Designing a minibinder for a winged helix-turn-helix protein

The target was a winged helix-turn-helix domain-containing protein from an uncultured Megasphaera species, possibly one domain of it.

Target sequence: RTRGEVLQQTTSYTIRDLTIDKEKFTVLRGQQPIALTPTEFNLLLVLASAPDRVFSRMQLVDKVQGGYGFEGYERTIDTHIRNLRKKLEPDPAHPTYILTVYGIGYKFNGGAHEES

Starting binder: DEAKRAEYARLVREDHELMAALAEKARALSGGVELPEELRRQMAEASGLLSRPDFLDLSDAEKEEILSKADDVLLALEAYIPQLQEEARRRAQ

Predicted structure:
């Protein structure tokens, strides 16, 4: 925005050190490939496309269309977030990409300043 | 820290409730046939770990490992239920 980027790539996102390719279903952290299931990939894509925005579990279910046909649709999000963190985070117990906003939902940490 | 602790308590409670609900649904669909042995073993292990009186006092890494085992069980049950539904439907013609 500040400089020369003509058009946003609609098929890939680059945010922090992640490169997310929607057509290839691939994620690189730096140069390291991260293998994700389709559900994990879609969750990452939804969150990373709106950095720092908090999504409730219900909003994430709606976005990823990943309900697997049992009554715990919202709880399924927690499961998939945990599995996503296991693969993406250097230390899943202390995540720095996918953050929990306790009592509300999840967000992608855009790496922006916490606050001024 | 209190909010994080409450979140872990919610996850434990919801995991127990969901495992019980899915197991009951599987038994109903199968006419009382037991779940596969390996799945039953995994359920018992996860439930035991989630029921530890000291769960909330474990390190974050230990809590995450236990919840991950429970999540694997929940996903396995979720995958199994459609198979039982199809088999039950075929038996009823």
């Amino acid at each position: 925005r500040t400089r020369g980027e003509v058009l946003q790539q609609t098929t890939s996102y680059t945010i922090r050190d992640l490169t997310i390719d929607k057509e290839k279903f691939t994620v690189l952290r730096g140069q390291q490939p991260i293998a994700l299931t389709p559900t994990e990939f879609n969750l990452l894509l939804v969150l990373a496309s709106a950095p720092d925005r908090v999504f409730s579990r219900m909003q994430l279910v709606d976005k990823v269309q990943g309900g697997y046909g049992f009554e715990g649709y919202e709880r399924t999000i927690d499961t998939h977030i945990r599995n996503l963190r296991k693969k993406l985070e250097p230390d899943p117990a202390h995540p720095t990409y996918i953050l929990t906003v306790y009592g509300i939902g999840y967000k992608f940490n855009g790496g922006a300043h916490e606050e001024s | 820290d209190e909010a994080k602790r409450a979140e872990y308590a919610r996850l434990v409670r919801e995991d127990h409730e969901l495992m019980a609900a899915l197991a009951e649904k599987a038994r109903a669909l199968s006419g009382g046939v037991e779940l596969p042995e390996e799945l039953r073993r995994q359920m018992a292990e996860a439930s035991g770990l989630l029921s530890r009186p000291d769960f909330l006092d474990l390190s974050d890494a230990e809590k995450e490992e236990i919840l991950s085992k429970a999540d694997d069980v929940l996903l396995a049950l979720e995958a199994y239920i459609p198979q039982l539904q199809e088999e039950a439907r075929r038996r009823a013609q």

All structures and binding outcomes here were predicted by computation, and none came from an assay.

The first design put glutamine in place of Glu78, in the binder's third helix, and the predicted association improved. The glutamate had rested against the target's Phe70, whereas the neutral glutamine only grazed the target's Thr76. These contacts did not explain the gain. This became the working design.

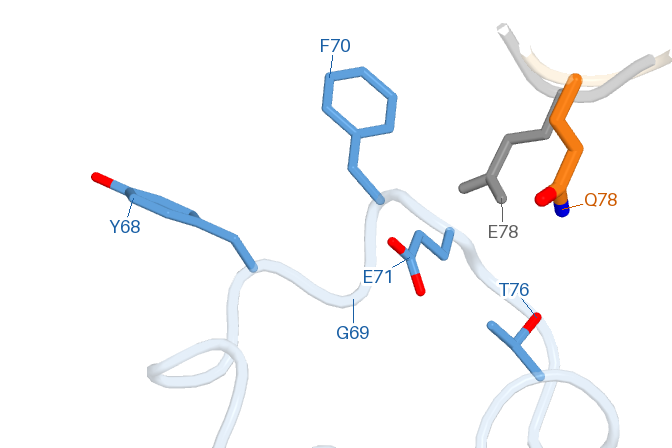
Glutamine in place of Glu78 near the target's Phe70 and Thr76, with the old side chain gray, the new one orange and target residues blue. Dashes in these pictures mark polar contacts in a single prediction; the text counts only contacts that most of the models share.

Isoleucine in place of Leu29, in the first helix, appeared inconsequential for predicted binding. Neither of these similar hydrophobic side chains made lasting contact with the target, and the working design kept its leucine.

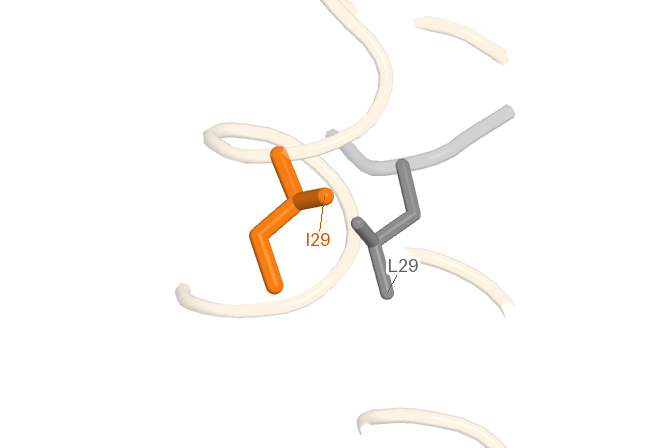
Isoleucine in place of Leu29, with no target residue close enough to draw.

Glutamate in place of Asp71, in the third helix, brought a large predicted loss. The aspartate had formed salt bridges with the target's Arg75 and Arg82, and both hydrogen-bonded to and leaned on its Thr79. The variant could not be placed reliably on the target. Since glutamate kept the charge and added only a methylene group, this site probably demanded a precise reach.

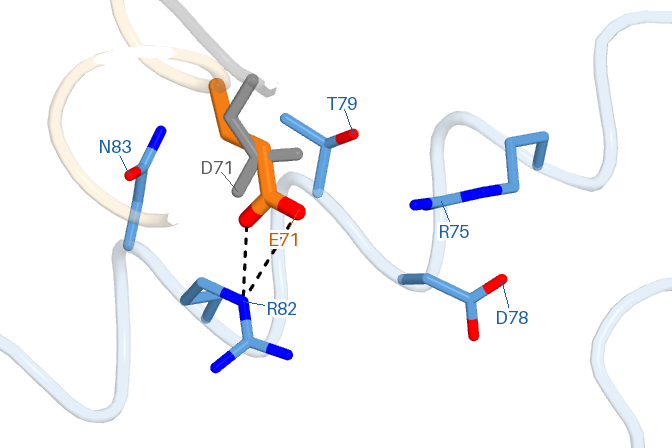
Glutamate in place of Asp71, beside the target's Arg75, Thr79 and Arg82.

Methionine in place of Leu67 with aspartate in place of Ser68, both in the third helix, was predicted to be favorable. Methionine lay against the target's Arg82, as leucine had. Serine had hydrogen-bonded to the target's Lys86, whereas aspartate formed salt bridges with both Lys86 and Arg82. The binder also gained a backbone hydrogen bond from Glu64 to Arg82, and its Leu74 met the target's Arg75. Better charge pairing was a plausible cause, though neither substitution was tried alone. Both entered the working design.

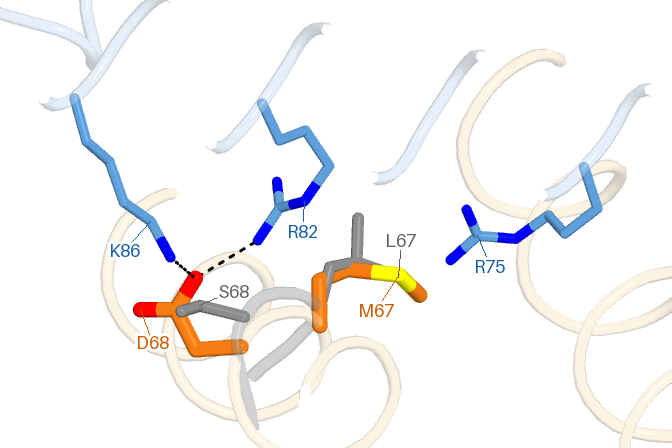
Methionine in place of Leu67 and aspartate in place of Ser68, with the target's Arg75, Arg82 and Lys86.

With methionine in place of Asp15 and lysine in place of Gln85, the modelled association deteriorated sharply, leaving no dependable binding arrangement. Asp15, in the first helix, had formed a salt bridge with the target's Arg75, while Gln85, in the third, had no persistent contact. A long nonpolar side chain may have suited the arginine's charged tip poorly, but the lysine could also have contributed.

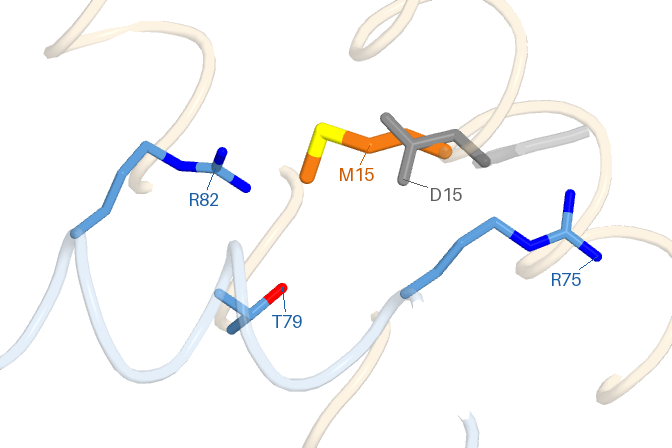
Methionine in place of Asp15, near the target's Arg75.

Three first-helix substitutions, glutamate in place of Ala3, tyrosine in place of Glu7 and serine in place of Asp15, together appeared beneficial to predicted binding. Positions 3 and 7 still touched the target's Tyr102, although the binder's Lys4 no longer did. Tyrosine also reached the target's Thr100 and removed a negative charge near its Asp78, perhaps easing repulsion. Serine replaced the salt bridge to the target's Arg75 with a hydrogen bond, so position 15 did not strictly need a charge. All three were carried forward.

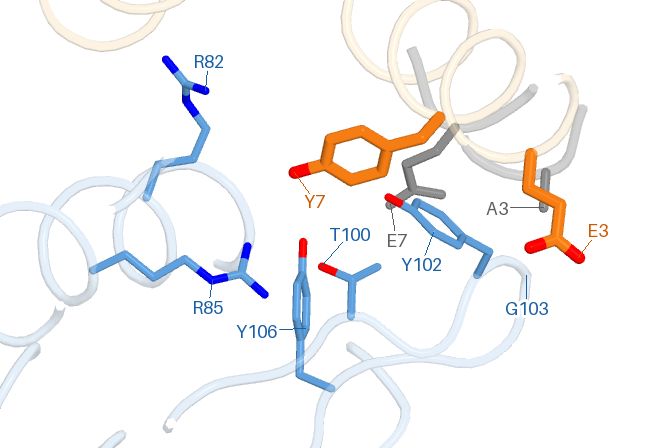
Glutamate in place of Ala3 and tyrosine in place of Glu7, near the target's Thr100 and Tyr102.

The next design placed leucine at Tyr7 and aspartate at Glu64, and the computed result was a gain. Leucine gave up the target's Thr100 but stayed against its Tyr102, which the binder's Lys4 touched again. In the third helix, aspartate preserved the salt bridge and backbone hydrogen bond to the target's Arg82. The smaller side chains may have fitted more comfortably, though their contributions could not be separated. The working design took both.

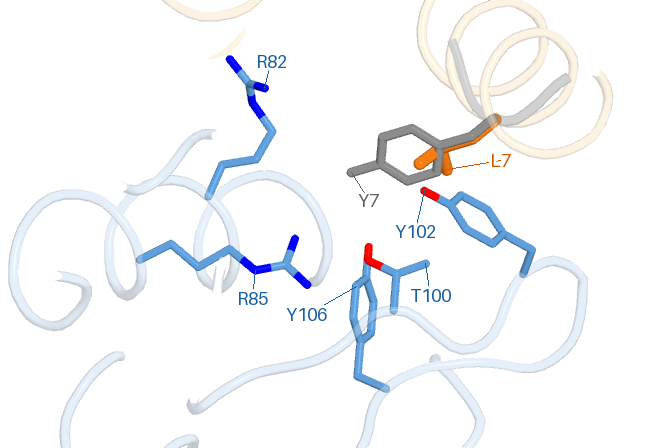
Leucine in place of Tyr7, near the target's Thr100 and Tyr102.

Phenylalanine in place of Met67 with glutamate in place of Asp71 was predicted to be highly unfavorable, and no trustworthy complex emerged. Both original residues had engaged the target's Arg82. Glutamate at position 71 had already been very damaging alone, so little could be learned about the phenylalanine.

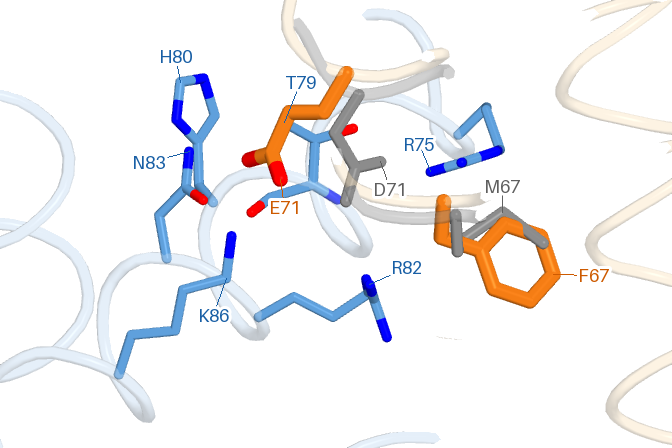
Phenylalanine in place of Met67 and glutamate in place of Asp71, overlaid on the earlier pose near the target's Arg75, Thr79 and Arg82.

With proline in place of Asp71 and alanine in place of Leu74, the predicted association worsened greatly, and the binder's position became uncertain. Proline removed the carboxylate that had bridged the target's arginines and may have distorted the third helix. Alanine removed most of a side chain that had covered the target's Arg75.

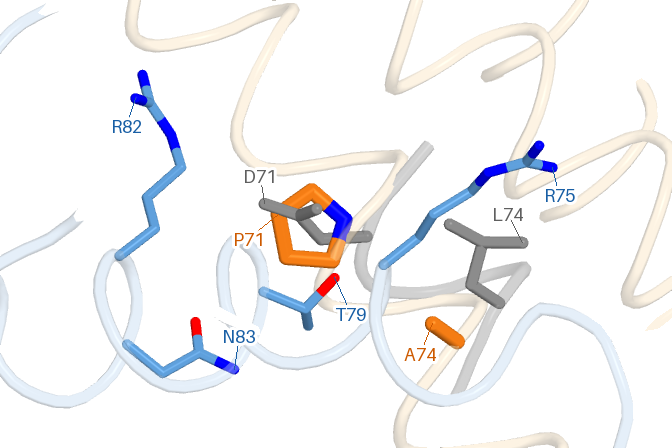
Proline in place of Asp71 and alanine in place of Leu74, near the target's Arg75, Thr79 and Arg82.

Asparagine in place of Leu18 with alanine in place of Met67 appeared strongly detrimental to modelled binding, giving no reliable placement. Leu18, in the first helix, had nestled against the target's Tyr73 and Arg75, and Met67 against its Arg82. Arginine offers a hydrocarbon stem as well as a charge, and both substitutions probably weakened packing against such stems.

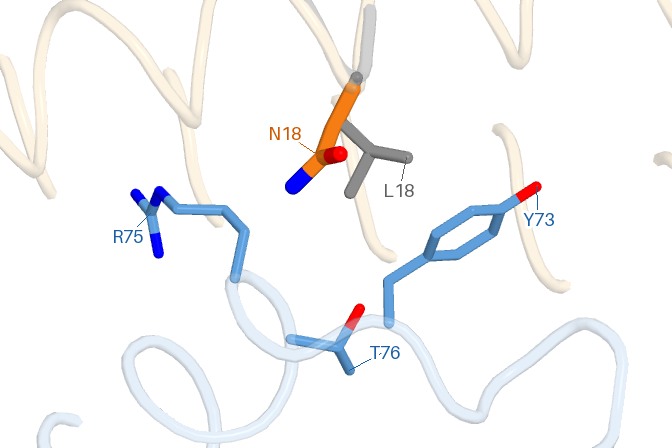
Asparagine in place of Leu18, overlaid on the earlier pose beside the target's Tyr73 and Arg75.

Lysine in place of Leu18, leucine in place of Met67 and phenylalanine in place of Leu75 produced a steep predicted loss, again without a credible complex. Leucine at position 67 had been tolerated earlier, which cast suspicion on the other two. Lysine could have been repelled by the target's Arg75, and phenylalanine could have crowded the target's Thr79, where Leu75 had rested in the third helix.

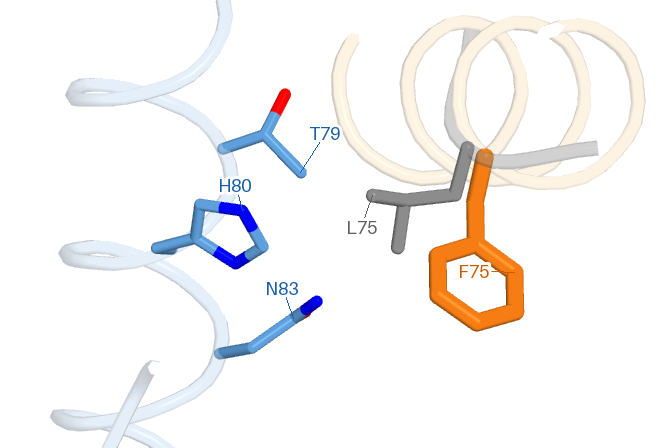
Phenylalanine in place of Leu75, overlaid on the earlier pose near the target's Thr79, His80 and Asn83.

Aspartate in place of Leu11 with glycine in place of Ile81 was computed to be very unfavorable. Leu11, in the first helix, had lain against the target's Arg75 and Asp78; the new aspartate lost that packing and put a like charge near Asp78. Ile81, in the third helix, had contacted the target's Phe70, whereas glycine merely brushed its Tyr68. The binder shifted and picked up other contacts but lost the salt bridge from its Arg10 to Asp78. Repulsion and lost hydrophobic contact may both have mattered.

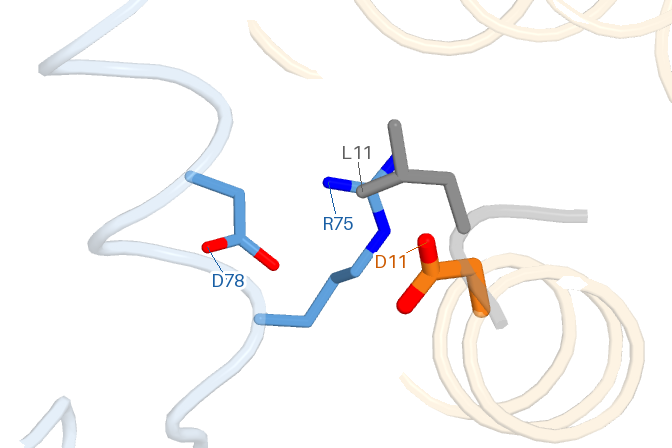
Aspartate in place of Leu11, beside the target's Arg75 and Asp78.

With asparagine in place of Leu7 and alanine in place of Met67, the modelled association fell away markedly. Asparagine still touched the target's Tyr102, but alanine scarcely reached its Arg75 and Arg82. The binder moved, and its Leu11 left the target's Asp78. Both designs containing Ala67 had fared badly, suggesting a need for bulk there, although neither isolated it.

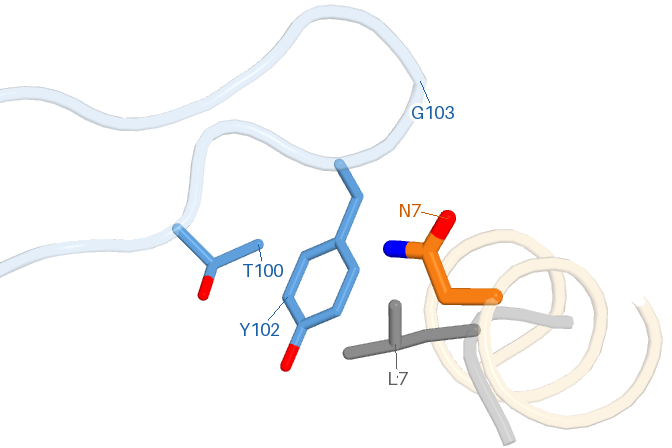
Asparagine in place of Leu7, near the target's Thr100 and Tyr102.

Serine in place of Asp68 with tyrosine in place of Asp71 appeared severely detrimental to predicted binding, and no convincing arrangement was found. The pair removed the carboxylates that had engaged the target's Arg75, Arg82 and Lys86. Since the starting binder had managed with Ser68, the bulky, uncharged tyrosine was the likelier cause.

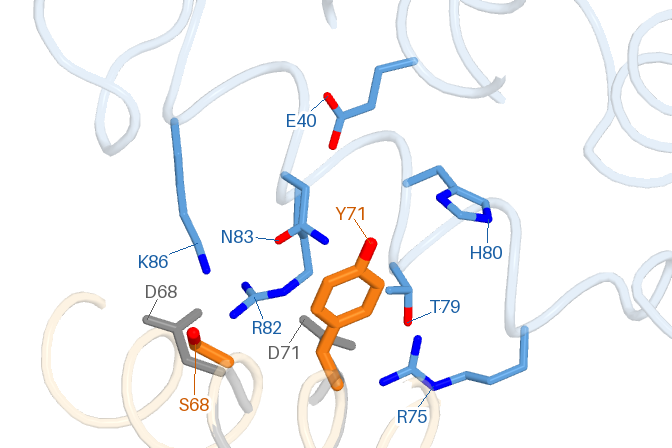
Serine in place of Asp68 and tyrosine in place of Asp71, overlaid on the earlier pose near the target's Arg75, Arg82 and Lys86.

Lysine in place of Glu3 with glutamate in place of Asp64 led to a large computed loss and an unresolved placement. Glu3 had touched the target's Tyr102, and Asp64 had paired with its Arg82. Glu64 had made the same contacts in earlier designs, so the charge reversal near an arginine-rich surface was suspect, but the contacts did not settle the matter.

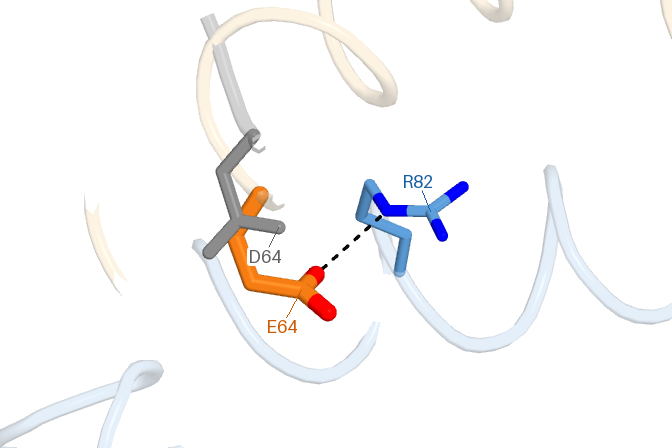
Glutamate in place of Asp64, beside the target's Arg82.

Tryptophan in place of Leu7 was unfavorable in the prediction, though less drastically so. Leucine had contacted only the target's Tyr102, while tryptophan also spread across Thr100, Gly103, Gly105 and Tyr106. Meanwhile the binder's Glu3 lost Tyr102. The large ring may have fitted awkwardly, and its wider contact did not make a better design.

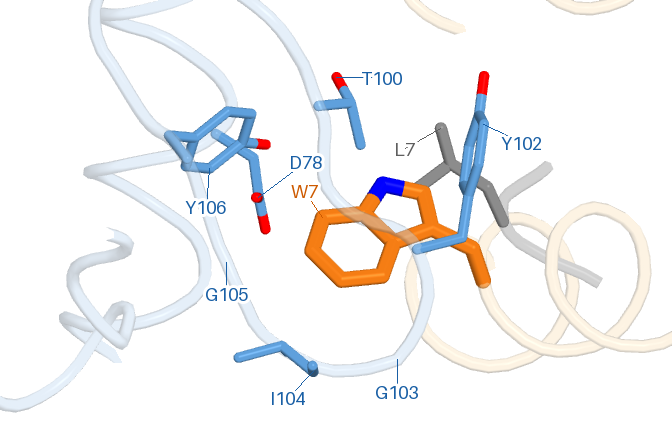
Tryptophan in place of Leu7, among the target's Thr100, Tyr102, Gly103, Gly105 and Tyr106.

With glycine in place of Glu14 and tyrosine in place of Leu74, the predicted association deteriorated greatly, and the complex could not be modelled with confidence. Glu14, in the first helix, had formed a salt bridge with the target's Arg57 and, like Leu74, had rested on its Arg75. Glycine removed that side chain and may have loosened the helix, while tyrosine may have crowded Arg75.

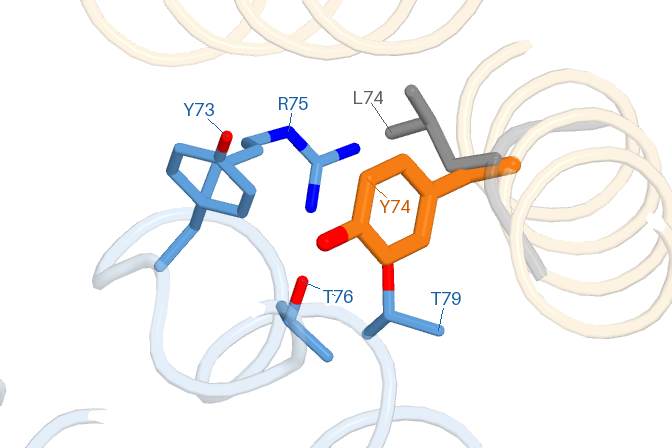
Tyrosine in place of Leu74, overlaid on the earlier pose near the target's Tyr73, Arg75, Thr76 and Thr79.

The best design overall was the one that introduced Leu7 and Asp64. It also carried Glu3, Ser15, Met67, Asp68 and Gln78, the last now hydrogen-bonded to the target's Thr76. Its interface was modelled confidently, and it was predicted to bind far better than the starting binder.

Final binder: DEEKRALYARLVRESHELMAALAEKARALSGGVELPEELRRQMAEASGLLSRPDFLDLSDAEKDEIMDKADDVLLALQAYIPQLQEEARRRAQ

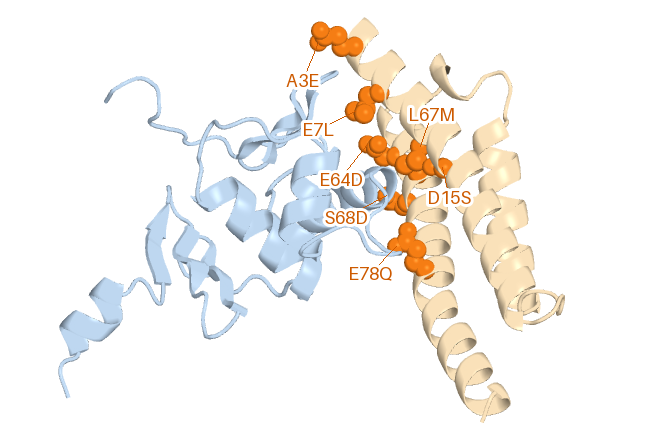
The final complex, with the target pale blue, the binder pale orange and side chains differing from the start as orange spheres.

The predictions favored a binder whose first and third helices met the target's basic residues with both charge and packing. The clearest preference was for aspartate at binder position 71, engaging the target's Arg75, Thr79 and Arg82, where even glutamate fared badly. Aspartates at binder positions 64 and 68 complemented the target's Arg82 and Lys86. The binder's Glu14 paired with the target's Arg57, its Arg10 with Asp78, and its small polar Ser15 with Arg75.

Around these, the predictions favored medium-sized hydrophobic side chains: leucines at binder positions 11, 18 and 74 against the target's Arg75, methionine at 67 against Arg82, leucine at 75 against Thr79, isoleucine at 81 against Phe70, and leucine at 7 against Tyr102. They also preferred glutamine to glutamate at binder position 78. They argued against replacing the binder's Asp71 or putting tryptophan at position 7. Less certainly, because those substitutions came in combination, they disfavored shrinking the packing residues or making them aromatic, adding lysine near the basic surface, and placing an aspartate at binder position 11 beside the target's Asp78.